Mutations in a minibinder against an actinomycete MarR-type protein

The target was an HTH marR-type domain-containing protein from Actinomycetes.

Target sequence: MATSRDLPQDRLAIGQLLVRLLREFRDDLAAPRTAAGYGDIREPHFQIFGNIRMGGVRLTELAERAQLSLAATSGLVNDLAAMGYVTRRPDPVDGRAKLIELTERGRGLMAVAGDRVADMERRWSELVGRKDFAQMTLTMQRLLDELNPKDSRG

Starting binder sequence: SAEVERKVAQLESDLREAFEYEQKEVAAAKKSKASPEEAREIFSFYRIKSLLIVLSINVNSRKANRIAIYYRRKMADLIDEYYREQQ

Co-folded model of the target and the binder:
Amino acid sequence: MATSRDLPQDRLAIGQLLVRLLREFRDDLAAPRTAAGYGDIREPHFQIFGNIRMGGVRLTELAERAQLSLAATSGLVNDLAAMGYVTRRPDPVDGRAKLIELTERGRGLMAVAGDRVADMERRWSELVGRKDFAQMTLTMQRLLDELNPKDSRG
Amino acid sequence: SAEVERKVAQLESDLREAFEYEQKEVAAAKKSKASPEEAREIFSFYRIKSLLIVLSINVNSRKANRIAIYYRRKMADLIDEYYREQQ
């Protein structure tokens, strides 16, 4: 049954919870970067890393994957290259094209993030209890599925 | 929809590619007798890589979610196998 105002009276609304928790997640993930020597990287640059294919990616494909303009993508790639996280090399299939790929420093940054995200699940679960955290996250996943109920092939 | 099916296919392809590269790097690490730290760095890199692939391919369907979970389990099995063989 809805409350008198259709919003919760004794907790943050679901949208507020999601925004606040996403900020906490980002801050937690970022915390070890400075200590590991990667403090120059910022949130927009992370949008690029998931879209750099193994073996390299052309700028146009990267822009398409990241859903950014070529200009915006080029700017982020230039920043990352200047910081030493990516490099450009000739495409061995078409020597006139360039492939963008992670450097050793870029792989190191990602490895630090990978360690942090694994540890974060454990640390957050301990804050509210493992059972409660597991139930919360499984319920969140079920909600996501219900919000997208399509595609049960008969 | 056709757009959802295209994104699901892209997700599966990208996750499969990342897992295949991880398998190759793990096999090379075994052959070269990589240090525990070197092995952990490989696993950590591919952990975040797979999460970023899922986030960057903006598709939310039950099939997409099952694929993401399937590859997470495959990666976990690879880690477990590696450490079991180090005993």

All structures and binding effects described here were predicted by computation, and none was measured.

Trial 1 introduced S44G/L55E/I79E into the starting binder. S44, on helix 2, lay against target A111, G114 and D115 and hydrogen-bonded to D115, while L55 on helix 2 and I79 on helix 3 had no consistent partners. The modelled interaction got stronger, and this design became the current lead. G44 only grazed the target, E55 formed a salt bridge with target R26, and E79 stayed out of contact. Binder E41 also settled against target A111. Glycine may have let the helices sit closer, or the added charge pair may have helped, but no mutation was tested alone.

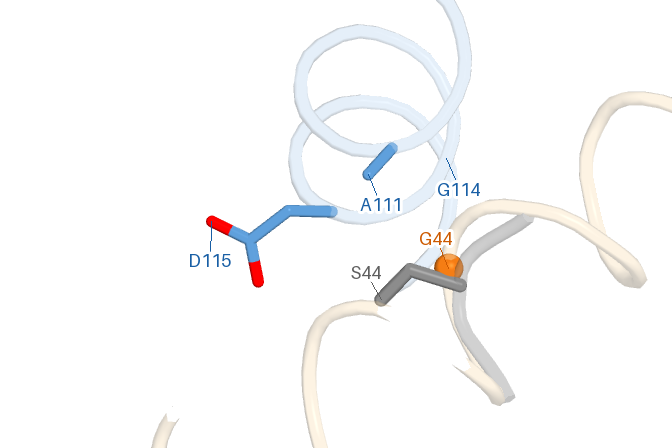
S44G beside target A111, G114 and D115, with the old side chain in gray, the new one in orange and target residues in blue. Only one of the repeated predictions is pictured each time, with dashes for its possible hydrogen bonds; the text goes by what most predictions agree on, which may be fewer bonds.

Trial 2 made Y70E on helix 3, where the tyrosine had no regular contact with the target. The calculation disfavored it, and it was dropped. The glutamate found no partner either, so the contacts did not explain the result. The tyrosine may have supported the binder's own fold.

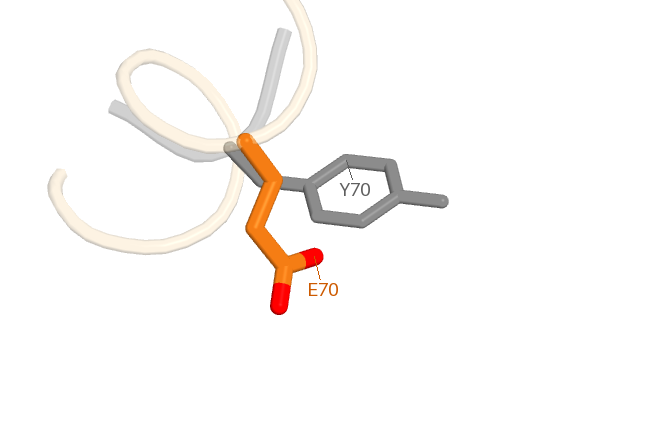
Y70E, with no target residue near enough to be drawn.

Trial 3 tested I48M on helix 2, where the isoleucine sat in a largely nonpolar patch of target L29, F46, M110, A113 and G114. The variant outperformed the current lead in silico and replaced it. Methionine kept all those neighbors except L29, and binder R47 lost touch with target V117. With no contact gained, a plausible explanation was that the flexible, unbranched side chain fitted the patch with less strain.

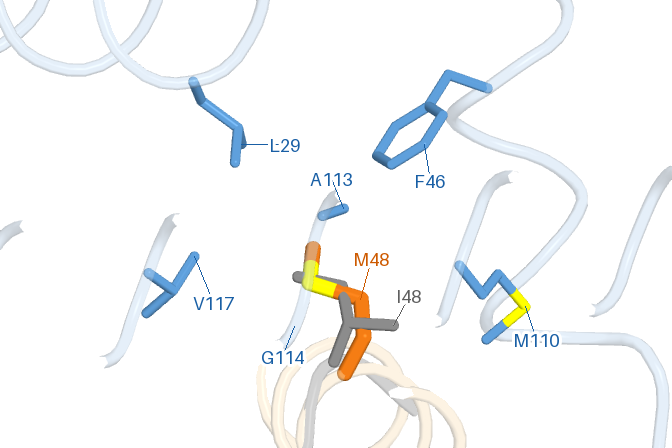
I48M among target L29, F46, M110, A113, G114 and V117.

Trial 4 combined D14E/M48F/K49A. D14, on helix 1, paired with target R65, and M48 occupied the nonpolar patch. Its neighbor K49 hydrogen-bonded to the backbone of target F49 and I52 while leaning on M54 and M110. The modelled interaction got weaker, so the current lead stayed. E14 bridged target R53 and R65, and F48 reached target L29, but A49 gave up the backbone bonds and binder E17 lost target R53 and M54. A rigid ring at position 48 or the missing polar contacts could have been responsible.

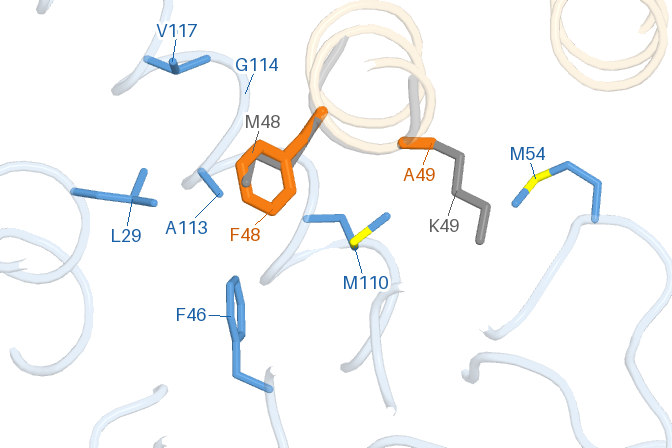
M48F and K49A with target residues including L29, F46, M54 and M110.

Trial 5 placed F45N in helix 2, where the phenyl ring nestled among target M54, L102, R107, M110 and A111. This mutation was strongly disfavored by the calculation and was discarded. Asparagine hydrogen-bonded to the backbone of target R107 and still met M110, but no longer reached M54, L102 or A111. Binder E17 and Y46 also came away from target M54, and binder E25 lost its salt bridge to target R107. One hydrogen bond apparently could not repay the loss of a large hydrophobic group and the contacts around it.

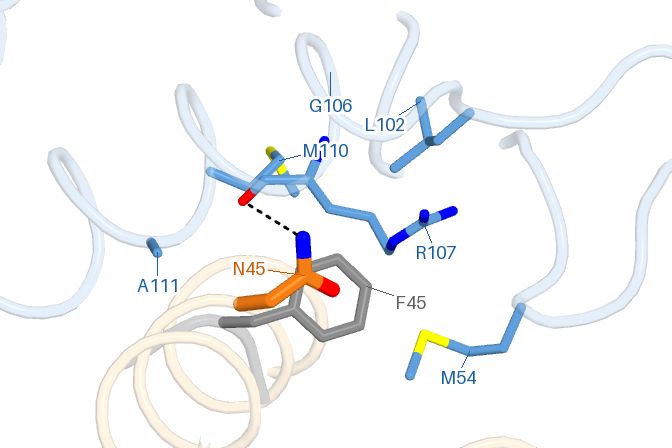
F45N with target M54, L102, G106, R107, M110 and A111.

Trial 6 applied R40Y/F45R/K63N. F45 filled its hydrophobic site, whereas R40 on helix 2 and K63 on helix 3 only brushed target D115 and D151, respectively. The combination underperformed in silico and was not kept. Y40 hydrogen-bonded to target D115, and N63 remained marginal. R45 lost target M54 and L102 and put a positive charge beside target R107, while binder E25 and R47 lost their salt bridges. Repulsion and poorer packing at position 45 were likely causes, though neither was isolated.

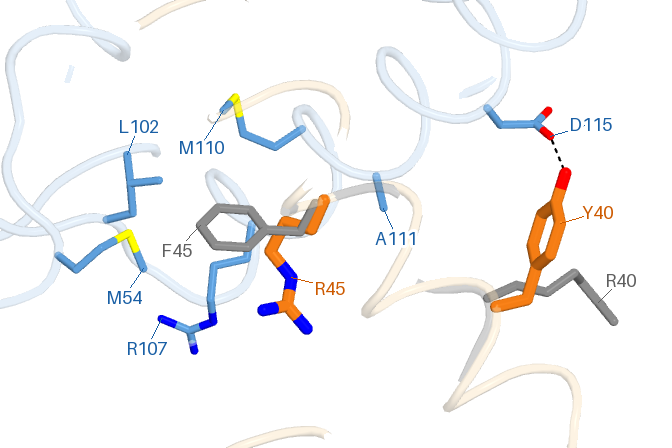
F45R and R40Y with target M54, L102, R107, M110, A111 and D115.

Trial 7 made S61V in the loop between helices 2 and 3, where serine lightly touched target N148. The modelled interaction got much weaker, and serine was retained. Valine made the same faint contact, and binder R62 lost its salt bridge to target E146. That seemed too little to explain so large an effect. The branched side chain may have suited the loop's backbone shape poorly.

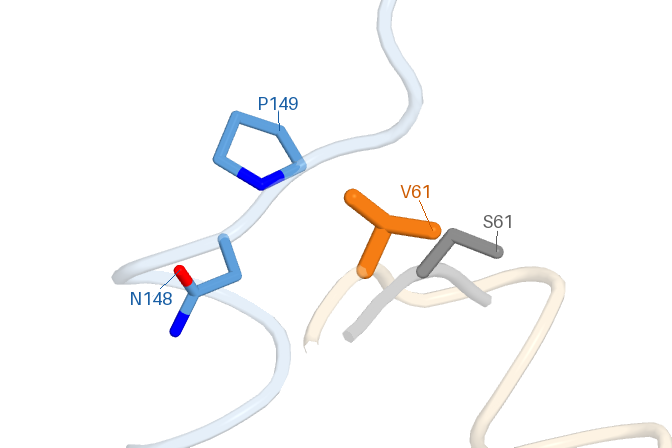
S61V near target N148 and P149.

Trial 8 brought together E25D/F45W/N65A. E25 on helix 1 paired with target R107, F45 lay against target M54, L102 and their neighbors, and N65 on helix 3 hydrogen-bonded to target D145. The calculation disfavored the set, leaving the current lead in place. Tryptophan preserved the ring's contacts except target A111, but the shorter D25 no longer reached R107, and A65 merely skimmed target Q141. The cost could have come from the lost polar links as easily as from the larger ring.

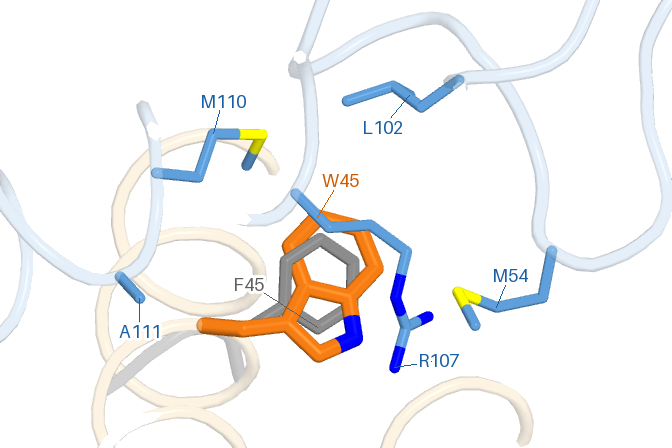
F45W with target M54, L102, R107, M110 and A111.

Trial 9 tested E41D on helix 2, where the glutamate made only glancing contact with target A111 in the current lead. The modelled interaction was essentially unchanged, and the mutation was not adopted. Aspartate rested more fully against A111, which suggested that this edge position accepted either acid.

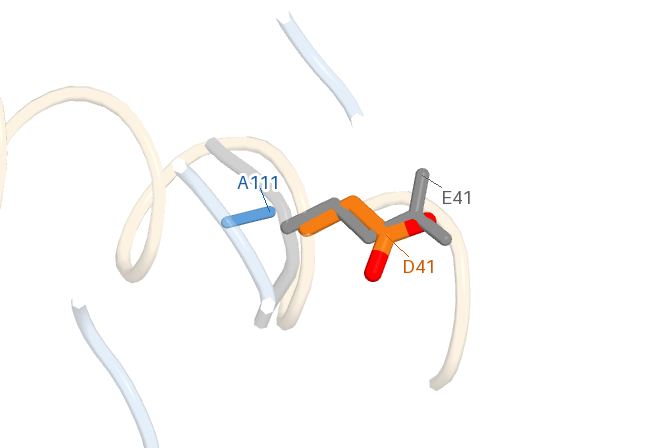
E41D next to target A111.

Trial 10 introduced E25R/F45Y/R66N, altering the acid paired with target R107, the ring beside target M54 and L102, and a helix 3 arginine with no regular partner. It underperformed by a wide margin in silico and was set aside. R25 now faced the like charge of target R107, Y45 lost M54 and L102, and N66 remained unengaged. Binder Y46 also lost target M54, and binder R47 and M48 lost their contacts with target G114. Charge repulsion and a hydroxyl in a nonpolar site may together have shifted helix 2.

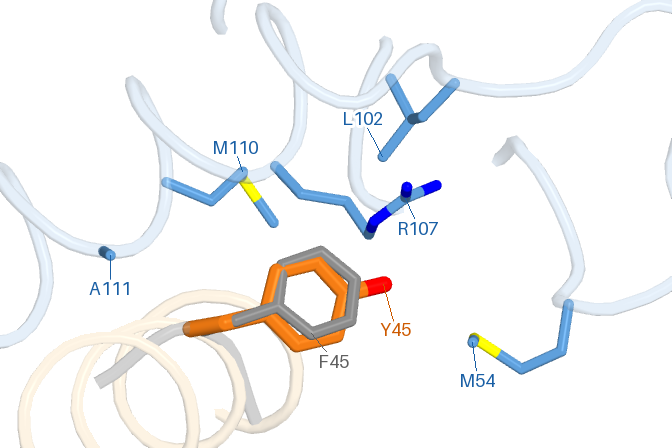
F45Y with target M54, L102, R107, M110 and A111.

Trial 11 combined Q10E/E17Q/K49A. On helix 1, Q10 grazed target R65, and E17 paired with target R53 and rested on M54. K49 held the backbone of target F49 and I52. The calculation found little difference, and the current lead stood. Q17 and A49 lost their polar links, but E10 formed a salt bridge with target R65 and binder D14 gained one with target R53. The new pairs may have offset the losses, or the lysine's bonds may have mattered less than their appearance suggested.

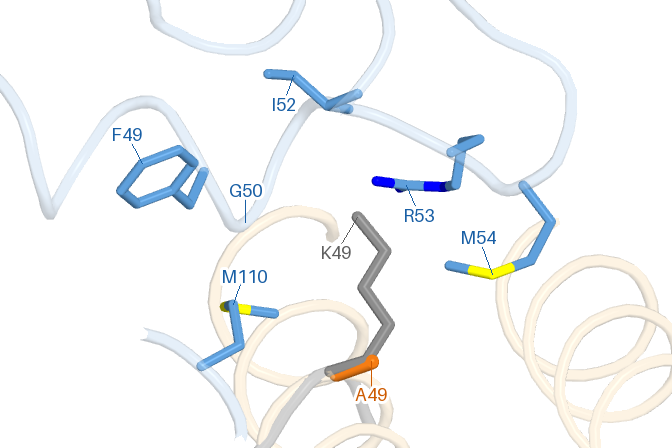
K49A with target F49, G50, I52, R53, M54 and M110.

Trial 12 made R62Y on helix 3, where arginine lay along target D145 and paired with E146. The variant performed about as well in silico and was not carried forward. Tyrosine lay against target D145 and K150. Binder N65 lost its hydrogen bond to D145, while binder R40 gained a salt bridge to target D115. The E146 pair thus looked replaceable, making its loss a poor explanation for the S61V result.

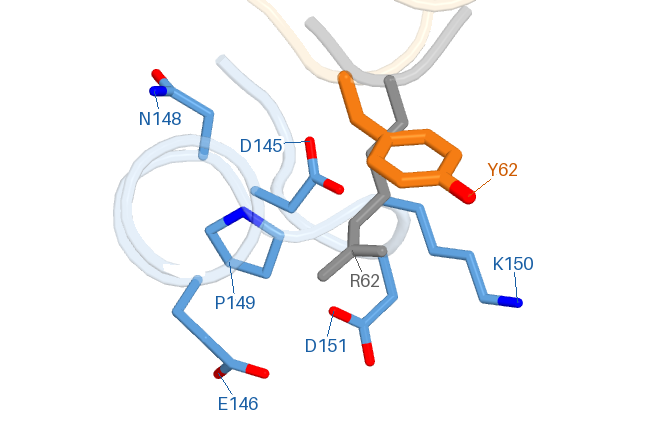
R62Y with target D145, E146, N148, P149, K150 and D151.

Trial 13 tested K63Y at the adjacent helix 3 position, where lysine only just reached target D151. The modelled interaction held about level, and lysine stayed. Y63 hydrogen-bonded to D151 through its backbone and lay against target R153. These peripheral contacts were perhaps too exposed to add much.

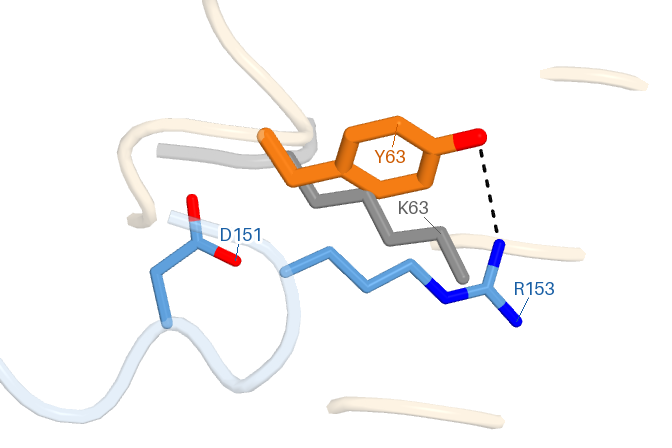
K63Y with target D151 and R153.

Trial 14 applied E12F/R16K/A68K, the first two on helix 1 and the third on helix 3, all at positions that did not engage the target. The calculation showed no clear preference, and the current lead was kept. The new side chains also stayed clear of the target. Binder R47 lost its salt bridge to target D115, and binder R62 lost target D145 and E146, suggesting that those contacts contributed little.

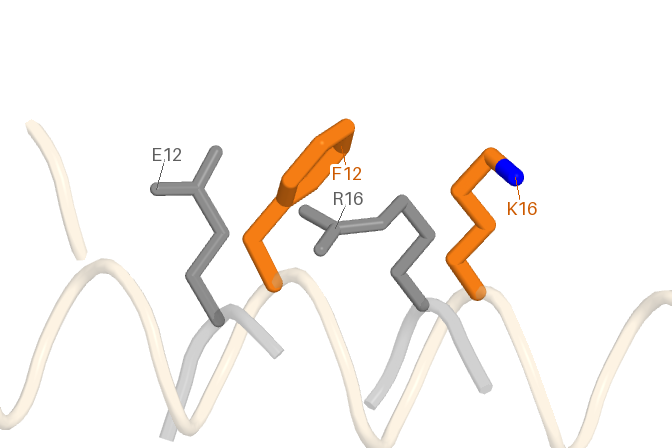
E12F and R16K, with no target residue close enough to appear.

Trial 15 introduced K49R/I53V/S61A. K49 bonded to the backbone of target F49 and I52, I53 on helix 2 skimmed target G50, and S61 in the loop brushed target N148. The modelled interaction got weaker, and the set was dropped. R49 kept the lysine's contacts and added a backbone bond to target G50, V53 still skimmed G50, and A61 lost touch with the target. The contacts gave no clear cause. Removing S61 was a reasonable suspect given S61V, although the other mutations could not be excluded.

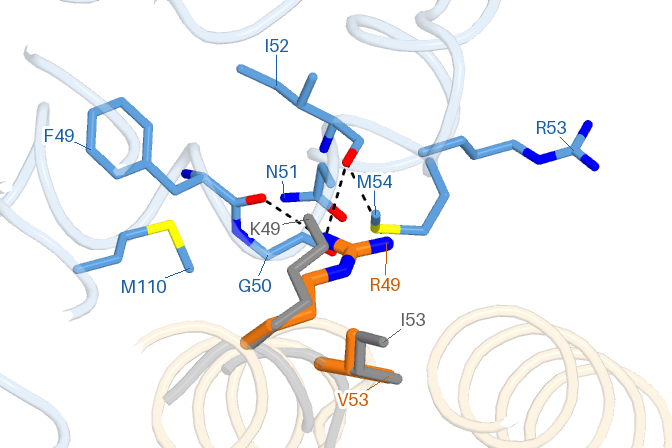
K49R and I53V with target F49, G50, N51, I52, R53, M54 and M110.

The best design overall came from trial 3 and carried S44G/I48M/L55E/I79E. It was strongly favored over the starting binder by the calculation, and its interface was predicted with confidence. The salt bridge from binder E55 to target R26 was not among its final contacts.

Final binder sequence: SAEVERKVAQLESDLREAFEYEQKEVAAAKKSKASPEEAREIFGFYRMKSLLIVESINVNSRKANRIAIYYRRKMADLEDEYYREQQ

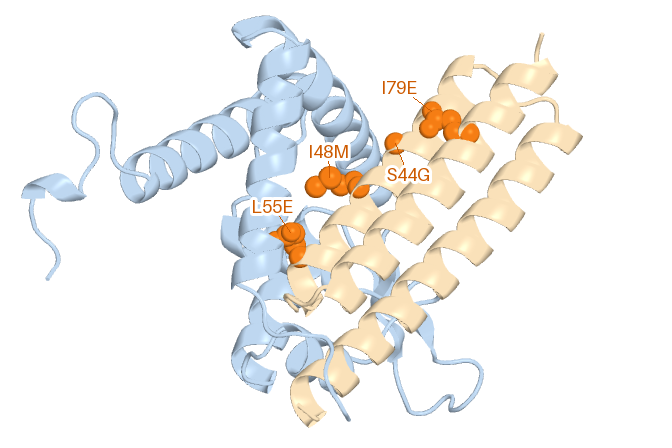
The final complex, with the target in pale blue, the binder in pale orange and the side chains changed by S44G/I48M/L55E/I79E as orange spheres.

Taken together, the predictions favored a binder that laid helix 2 across the target's nonpolar surface around F46, M54, L102, M110 and G114. They preferred phenylalanine at binder position 45, where asparagine was very costly and arginine, tryptophan and tyrosine each appeared in disfavored combinations. At position 48 they preferred methionine to isoleucine, and glycine at 44 belonged to a favored set. An acid long enough to reach target R107 looked useful at binder position 25, although that salt bridge was only ever lost alongside a change at 45.

Around this core, the predictions supported keeping binder S61 and Y70 despite their scant contact with the target. They tolerated a rearrangement of the helix 1 acids facing target R53 and R65, as well as the mutations tried at binder positions 41, 62 and 63. They argued against polar side chains at binder position 45, positive charge near target R107, valine at binder position 61 and glutamate at 70.